# Minibinder variants against a WYL domain-containing protein

The target is a WYL domain-containing protein from Deferribacterales.

Target sequence: MLLNLHERVRVGAVFDSSPKPVWFSLSGEKVVVKEICYRWKERSGSDIIHKYTVTDGFNVFELSFSAMDACWYLEAMDEGDGK

Starting binder: ENLEPSPSLKAKVVRMMAHHYKNFSKDRQADLVRTLGKLMKMPEAEVRESLETGDLSSILAQQ

Computed backbone of the complex, before any changes:
């Protein structure tokens, strides 16, 4: 089941030409980004929101980075693997 | 990308990528269709039809 959230999360990222998430913290556990399946940007007023669909090889998540806030958020996750 | 693991992982990827489709611009919709077509090894026309109708069953059947 896809869950929509908007929770601030701690993310380890590489900033080369744009932010690239490589891990994030979920419920005290480190989730390693195995692949960025899709990425895009949205404009929100004067802010630019970087969006990512990522997987750790088992589950799928959507992360966002607000350029104005300099913060990362967990926007969605797909729950219920093997229900 | 490694989509060979489980069918449940593939389904999660498809659902997560697809849930924004109708809110995307026409250009981003086309890009998503192309990206999913490559990811699922499906013709773009079949991907587009599934995303437009909101019925992902044919995409998920590609497992």
């Amino acid at each position: 089941m896809l869950l929509n959230l908007h929770e601030r999360v701690r993310v380890g990222a590489v900033f080369d030409s744009s932010p690239k998430p490589v891990w994030f913290s979920l419920s005290g556990e480190k989730v390693v980004v195995k692949e960025i399946c899709y990425r895009w940007k949205e404009r929100s007023g004067s802010d630019i929101i970087h969006k990512y669909t990522v997987t750790d090889g088992f589950n799928v998540f959507e992360l966002s980075f607000s350029a104005m806030d300099a913060c990362w958020y967990l926007e969605a996750m797909d729950e219920g693997d093997g229900k | 990308e490694n989509l060979e693991p489980s069918p449940s992982l593939k389904a999660k990827v498809v659902r997560m990528m697809a849930h924004h489709y109708k809110n995307f611009s026409k250009d981003r919709q086309a890009d998503l269709v192309r990206t999913l077509g490559k990811l699922m090894k499906m013709p773009e026309a079949e991907v587009r039809e599934s995303l437009e109708t909101g019925d992902l069953s044919s995409i998920l059947a590609q497992q």

Every structure here, and every verdict on whether a swap helps, harms or preserves binding, is computed rather than measured.

## The helices and the target's strands

Would Glu1→His/Asp31→Phe be predicted to bind better or worse than the template, meaning the best design so far and initially the starting binder? Binder Glu1 has no steady target contact, while Asp31, in helix 2, hydrogen-bonds to target Tyr38.

Worse, by prediction. His1 stays free, and Phe31 rests against the tyrosine without the hydrogen bond. Losing that bond may be the cost, though this mutant cannot separate the swaps.

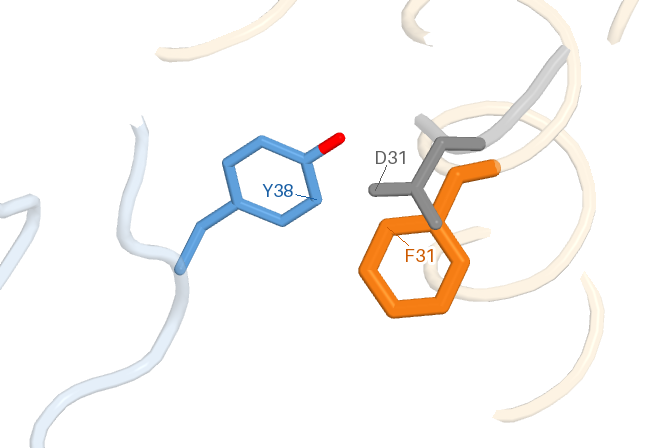
Asp31→Phe beside target Tyr38, with the old side chain gray, the new one orange and the target blue. In every panel, a dashed line is a polar contact in that particular model; the text follows the consensus of the predictions, so the two can differ.

Where is Lys12→Arg expected to stand relative to the template? In helix 1, binder Lys12 hydrogen-bonds to target Asn59 and the Phe58 backbone, and touches Val60 and Asp78.

About level in the prediction, so the template stays. Arg12 keeps the backbone bond and meets target Asp78 and Gly80, but leaves Asn59 and Val60. Another long, positive side chain apparently serves about as well.

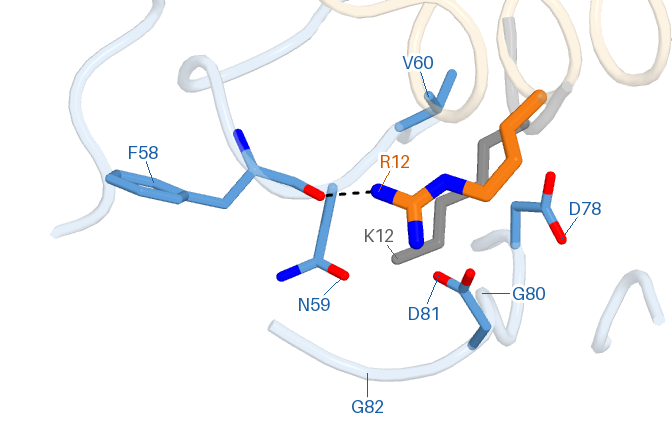
Lys12→Arg among target Phe58, Asn59, Val60, Asp78 and Gly80.

If you were considering ordering Met16→Trp, should you expect better or worse binding? Binder Met16, in helix 1, nestles among target Leu2, Thr53, Val60, Phe61, Glu62, Ala76 and Met77.

Far worse; predicted binding drops sharply. Trp16 keeps those neighbors and adds hydrogen bonds to target Thr53 and Glu62, while binder His20 loses its packing against that glutamate. The bulky ring may crowd the site in a way that extra bonds cannot offset.

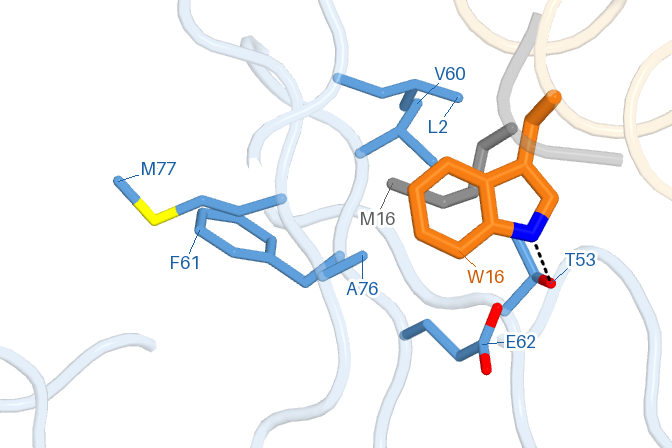
Met16→Trp among target Leu2, Thr53, Val60, Phe61 and Glu62.

Would Asp31→Met, replacing the binder's hydrogen-bond partner for target Tyr38, be modelled as better or worse than the template?

Worse in the model. Met31 only grazes the tyrosine. Binder Met17 gains contact with target Trp40, and binder Met16 loses target Thr53. A flexible, nonpolar chain seems a poor substitute for a carboxylate that can accept a hydrogen bond.

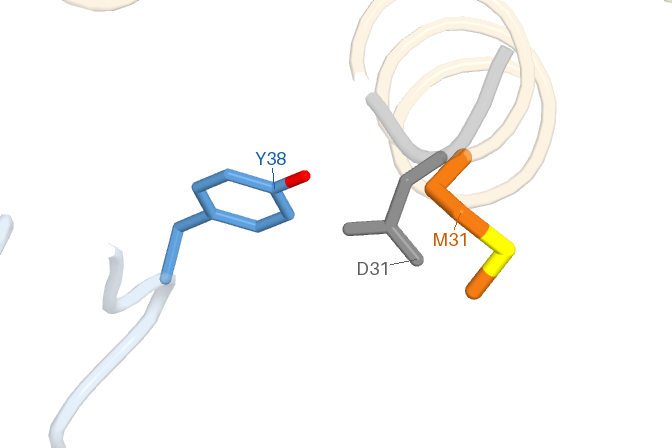
Asp31→Met beside target Tyr38.

Where does the prediction place Leu32→Lys against the template? Binder Leu32, in helix 2, lies against target Tyr38 and hydrogen-bonds to it through the backbone.

Far behind. The mutant cannot be placed reliably on the target, so its contacts are unknown. A charge may be hard to accommodate where leucine offers a greasy surface to the aromatic ring.

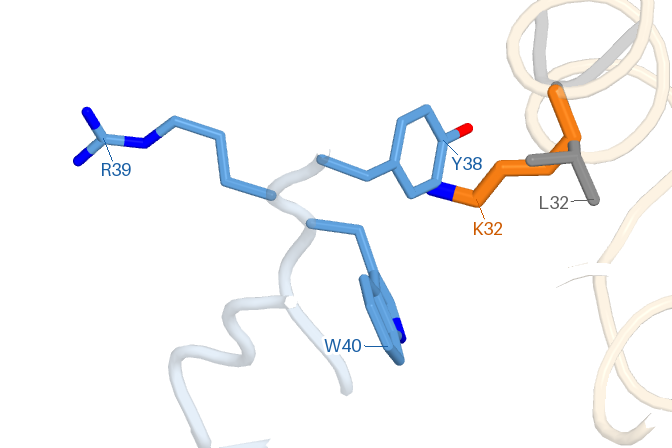
Leu32→Lys laid onto the template's pose, near target Tyr38, Arg39 and Trp40.

Before ordering Ser8→Asn/Met17→Ile, would you expect binding to rise or fall? Both binder positions are in helix 1, where Ser8 has no stable target partner and Met17 touches target Tyr38 and Thr53.

Neither; predicted binding is about the same, and the swaps are not kept. Asn8 brushes target Gly80 and Asp81, and Ile17 retains methionine's partners, suggesting some freedom of shape here. Binder His19 and His20 lose their packing against target Leu2 and Glu62, respectively.

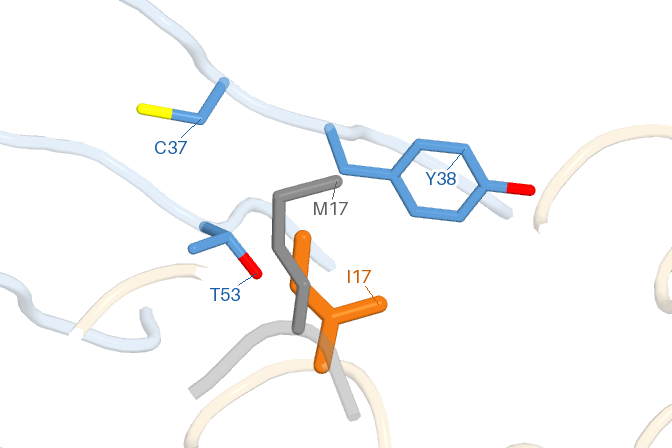
Met17→Ile near target Cys37, Tyr38 and Thr53.

Would Met17→Gln be predicted to bind better or worse than the template? It puts an amide where the binder's methionine meets target Tyr38 and Thr53.

About the same by computation, so Met17 stays. Gln17 keeps both neighbors and hydrogen-bonds to the threonine. Losses elsewhere may cancel any benefit: binder His19 leaves target Leu2, and binder Arg28 loses its bond to the target's Lys41 backbone.

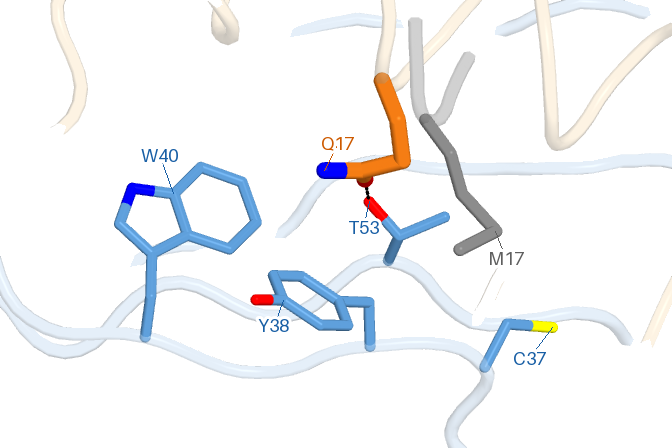
Met17→Gln near target Cys37, Tyr38, Trp40 and Thr53.

Where should Asp31→Trp stand in predicted binding? The binder aspartate it replaces hydrogen-bonds to target Tyr38.

Far behind the template. Trp31 leans on the tyrosine without bonding to it. Binder Met17 gains target Trp40, but binder Val13 and Met16 lose target Cys37 and Thr53, respectively. The large ring may disturb the fit as well as removing a polar link.

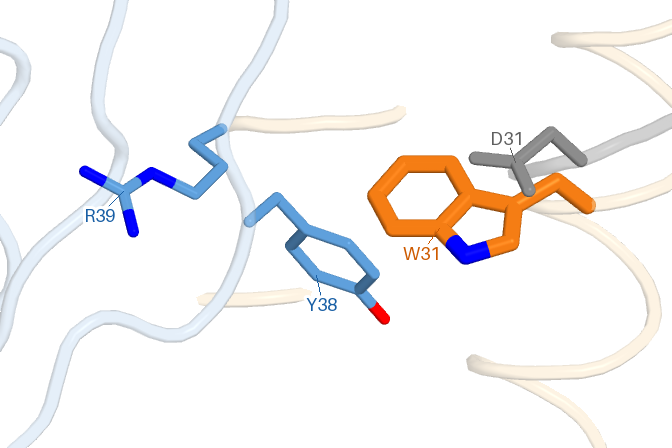
Asp31→Trp beside target Tyr38 and Arg39.

Suppose you order Asp31→Phe alone, exchanging the binder side chain that bonds to target Tyr38. Is binding expected to improve or decline?

Predicted binding declines steeply. Phe31 touches the tyrosine, binder Lys12 gains a bond to the target's Gly80 backbone, and binder Met17 reaches target Trp40. Phenylalanine, methionine and tryptophan all forfeit aspartate's hydrogen bond and all fare worse, which suggests that the bond matters. The contacts do not explain the milder loss when Glu1→His is also present.

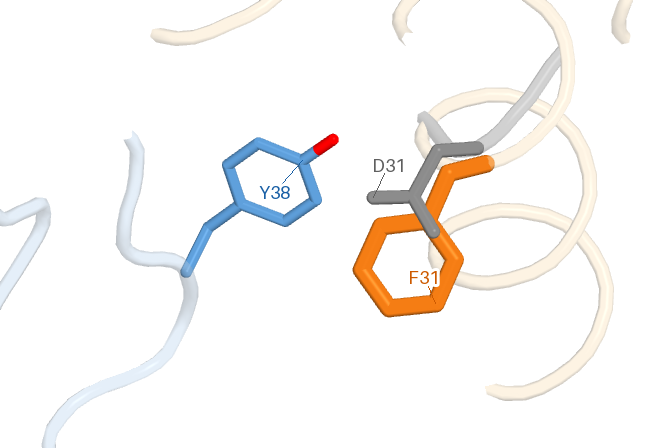
Asp31→Phe next to target Tyr38.

## Around target Leu2, Glu62 and Trp40

Would His19→Arg be computed to bind better or worse than the template? Binder His19, in helix 1, rests on target Leu2.

Better by prediction, and this mutant becomes the template. Arg19 hydrogen-bonds to target Asn4 and forms a salt bridge with Glu62. Its reach and positive charge probably suit these polar partners better than the shorter, mostly neutral histidine does.

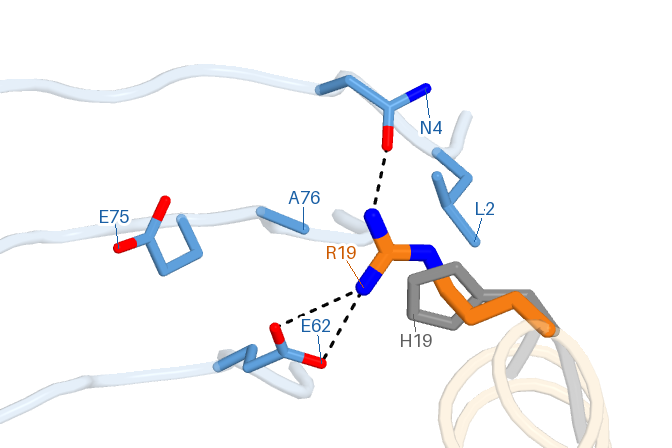
His19→Arg near target Leu2, Asn4 and Glu62.

Where is Met16→Ile expected to stand against this template? Binder Met16 now touches target Leu2, Thr53, Val60, Phe61, Ala76 and Met77.

Ahead in predicted binding, so Ile16 is carried forward with Arg19. It contacts target Leu2, Val60, Phe61, Met77 and Asp78. A compact, less flexible hydrophobic side chain may settle here more easily, which would also fit the tryptophan result.

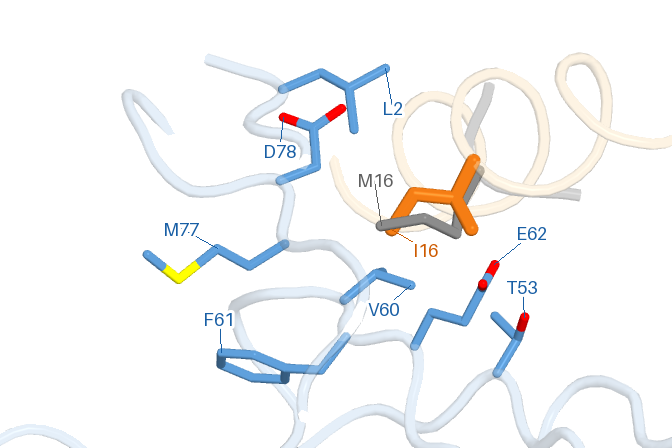
Met16→Ile among target Leu2, Val60, Phe61, Met77 and Asp78.

If Arg28→Met were on your order form, would you expect stronger or weaker binding? In this template, binder Arg28 of helix 2 lies against target Trp40.

Neither; the prediction is about the same, and Arg28 stays. Met28 also lies against the tryptophan, suggesting that a long side chain matters more here than charge.

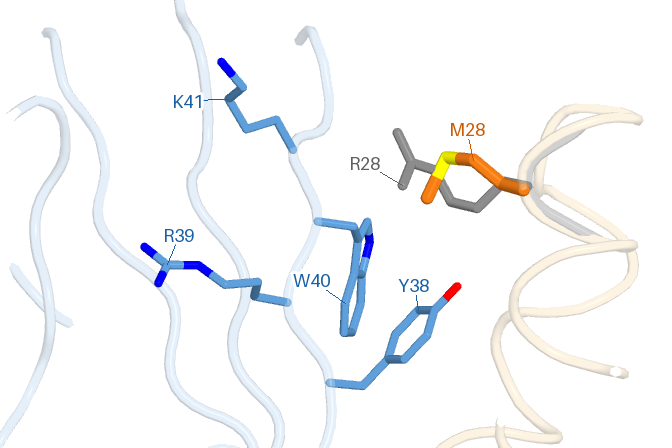
Arg28→Met near target Tyr38, Arg39, Trp40 and Lys41.

Would Arg19→Met/Phe24→Arg be predicted to bind better or worse than the template? Binder Arg19 touches target Leu2, bonds to Asn4 and pairs with Glu62. Phe24, in the binder's loop between the helices, touches target Trp40.

Far worse in the model. Met19 meets target Leu2, Asn4 and Ala76 without the polar links. Arg24 keeps target Trp40 and forms a salt bridge with Glu42, but sits near the like-charged Lys51. Binder Met17 and His20 both lose target Trp40. The lost links, charge repulsion or looser packing could each contribute, so neither swap takes sole blame.

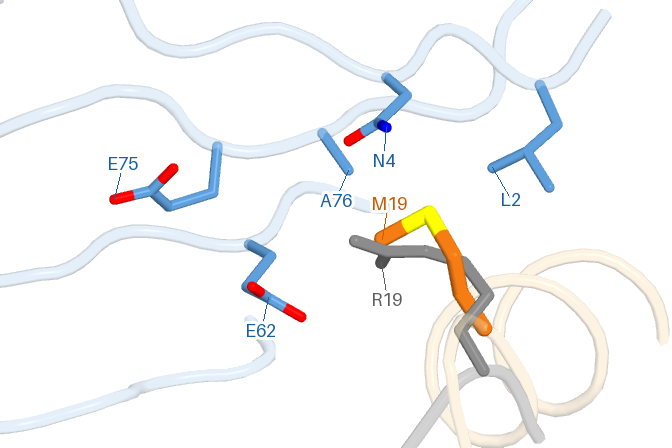
Arg19→Met near target Leu2, Asn4, Glu62 and Ala76.

## The binder's N-terminus and helical face

Where does Glu1→Ser/Met17→His stand in predicted binding? Binder Glu1 makes no lasting target contact, while Met17 now touches target Tyr38, Trp40 and Thr53.

Ahead of the template, and both swaps are carried forward. Ser1 hydrogen-bonds to target Glu35, and binder Leu3 settles against target Lys34, Glu35 and Thr55. His17 touches target Tyr38 and bonds to Thr53, while binder Leu9 and Val13 give up some packing. Removing a negative charge may let the N-terminus approach the target's glutamate. Neither swap is tested alone, however, and Gln17 bonds to the same threonine without a net gain.

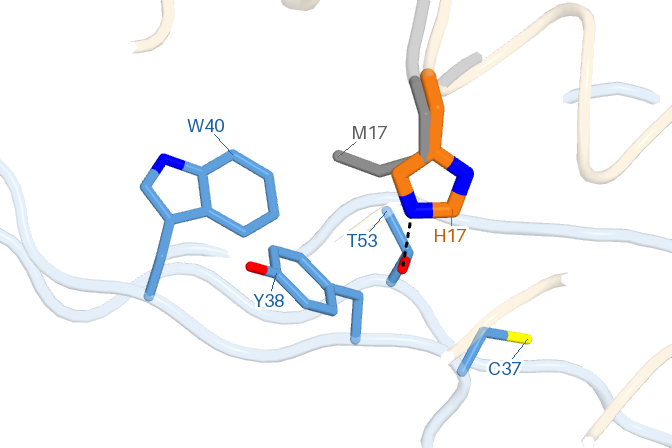
Met17→His near target Cys37, Tyr38, Trp40 and Thr53.

Would ordering Lys12→Gln/Arg15→Ala get you better or worse predicted binding? Binder Lys12 bonds to target Asn59 and the Phe58 backbone, and touches Val60, Asp78 and Glu79. Binder Arg15, also in helix 1, touches target Leu2 and forms a salt bridge with Asp78.

Neither; it is computed to be about the same, and the template stays. Gln12 keeps lysine's hydrogen bonds and also bonds to the target's Val60 backbone. Ala15 retains target Leu2 but loses the salt bridge. Either these charges matter little or the swaps offset each other.

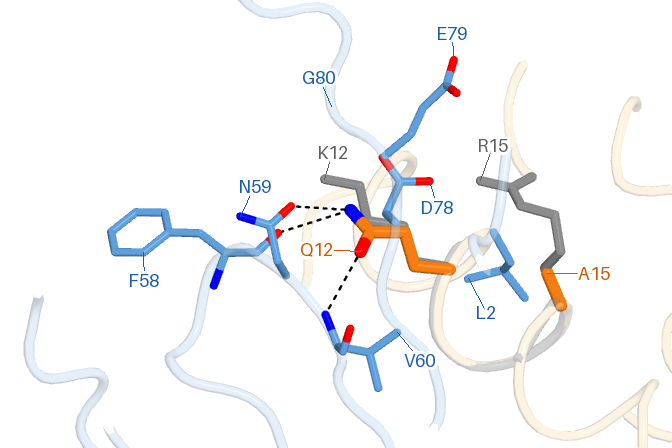
Lys12→Gln/Arg15→Ala near target Leu2, Phe58, Asn59, Val60 and Asp78.

Would Arg28→Thr be expected to bind better or worse than the template? Binder Arg28 now lies against target Tyr38 and Trp40.

Far worse, by prediction. Thr28 loses the tryptophan and only skims the tyrosine. Despite some new packing along helix 1, binder Ser1 loses its bond to target Glu35, and binder Leu3 leaves target Lys34 and Glu35. Since methionine is tolerated in an earlier template, threonine is probably too short, and its branching may also suit the helix poorly.

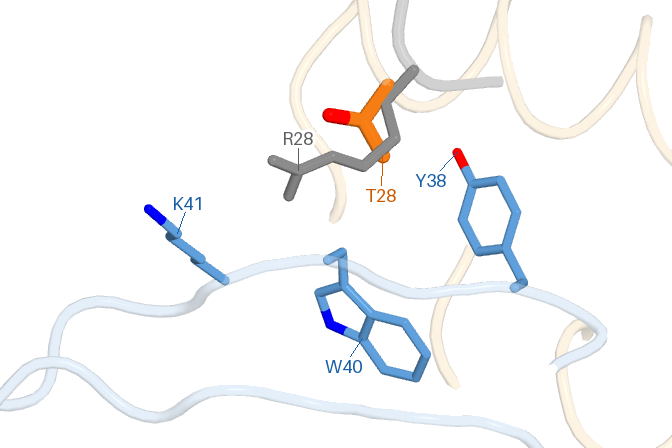
Arg28→Thr near target Tyr38, Trp40 and Lys41.

## What the target wants from a binder

The best design overall carries Glu1→Ser/Met16→Ile/Met17→His/His19→Arg. It is predicted to bind far better than the start, with a confidently modelled interface.

Final binder: SNLEPSPSLKAKVVRIHARHYKNFSKDRQADLVRTLGKLMKMPEAEVRESLETGDLSSILAQQ

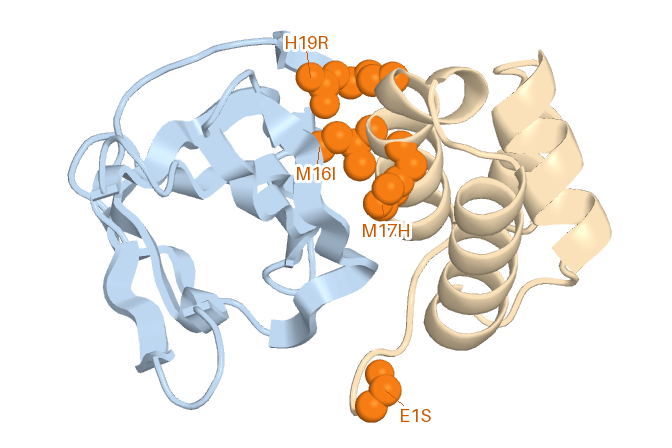
The whole final complex, with the target pale blue, the binder pale orange and side chains that differ from the start as orange spheres.

On binder helix 1, the predictions favor a compact hydrophobic residue at 16, facing target Leu2, Val60 and Phe61, and arginine at 19, reaching target Asn4 and Glu62. Binder positions 12 and 17 are more permissive, accepting different hydrogen-bond donors at 12 and either polar or nonpolar side chains at 17. Ser1 and His17 are favored as a pair, with the N-terminus lying by target Glu35.

Around target Tyr38 and Trp40, the predictions favor a long side chain at binder position 28, a hydrogen-bonding aspartate at 31 and leucine at 32. They argue against tryptophan at 16, threonine at 28, large nonpolar residues at 31, lysine at 32, and methionine at 19 combined with arginine at 24.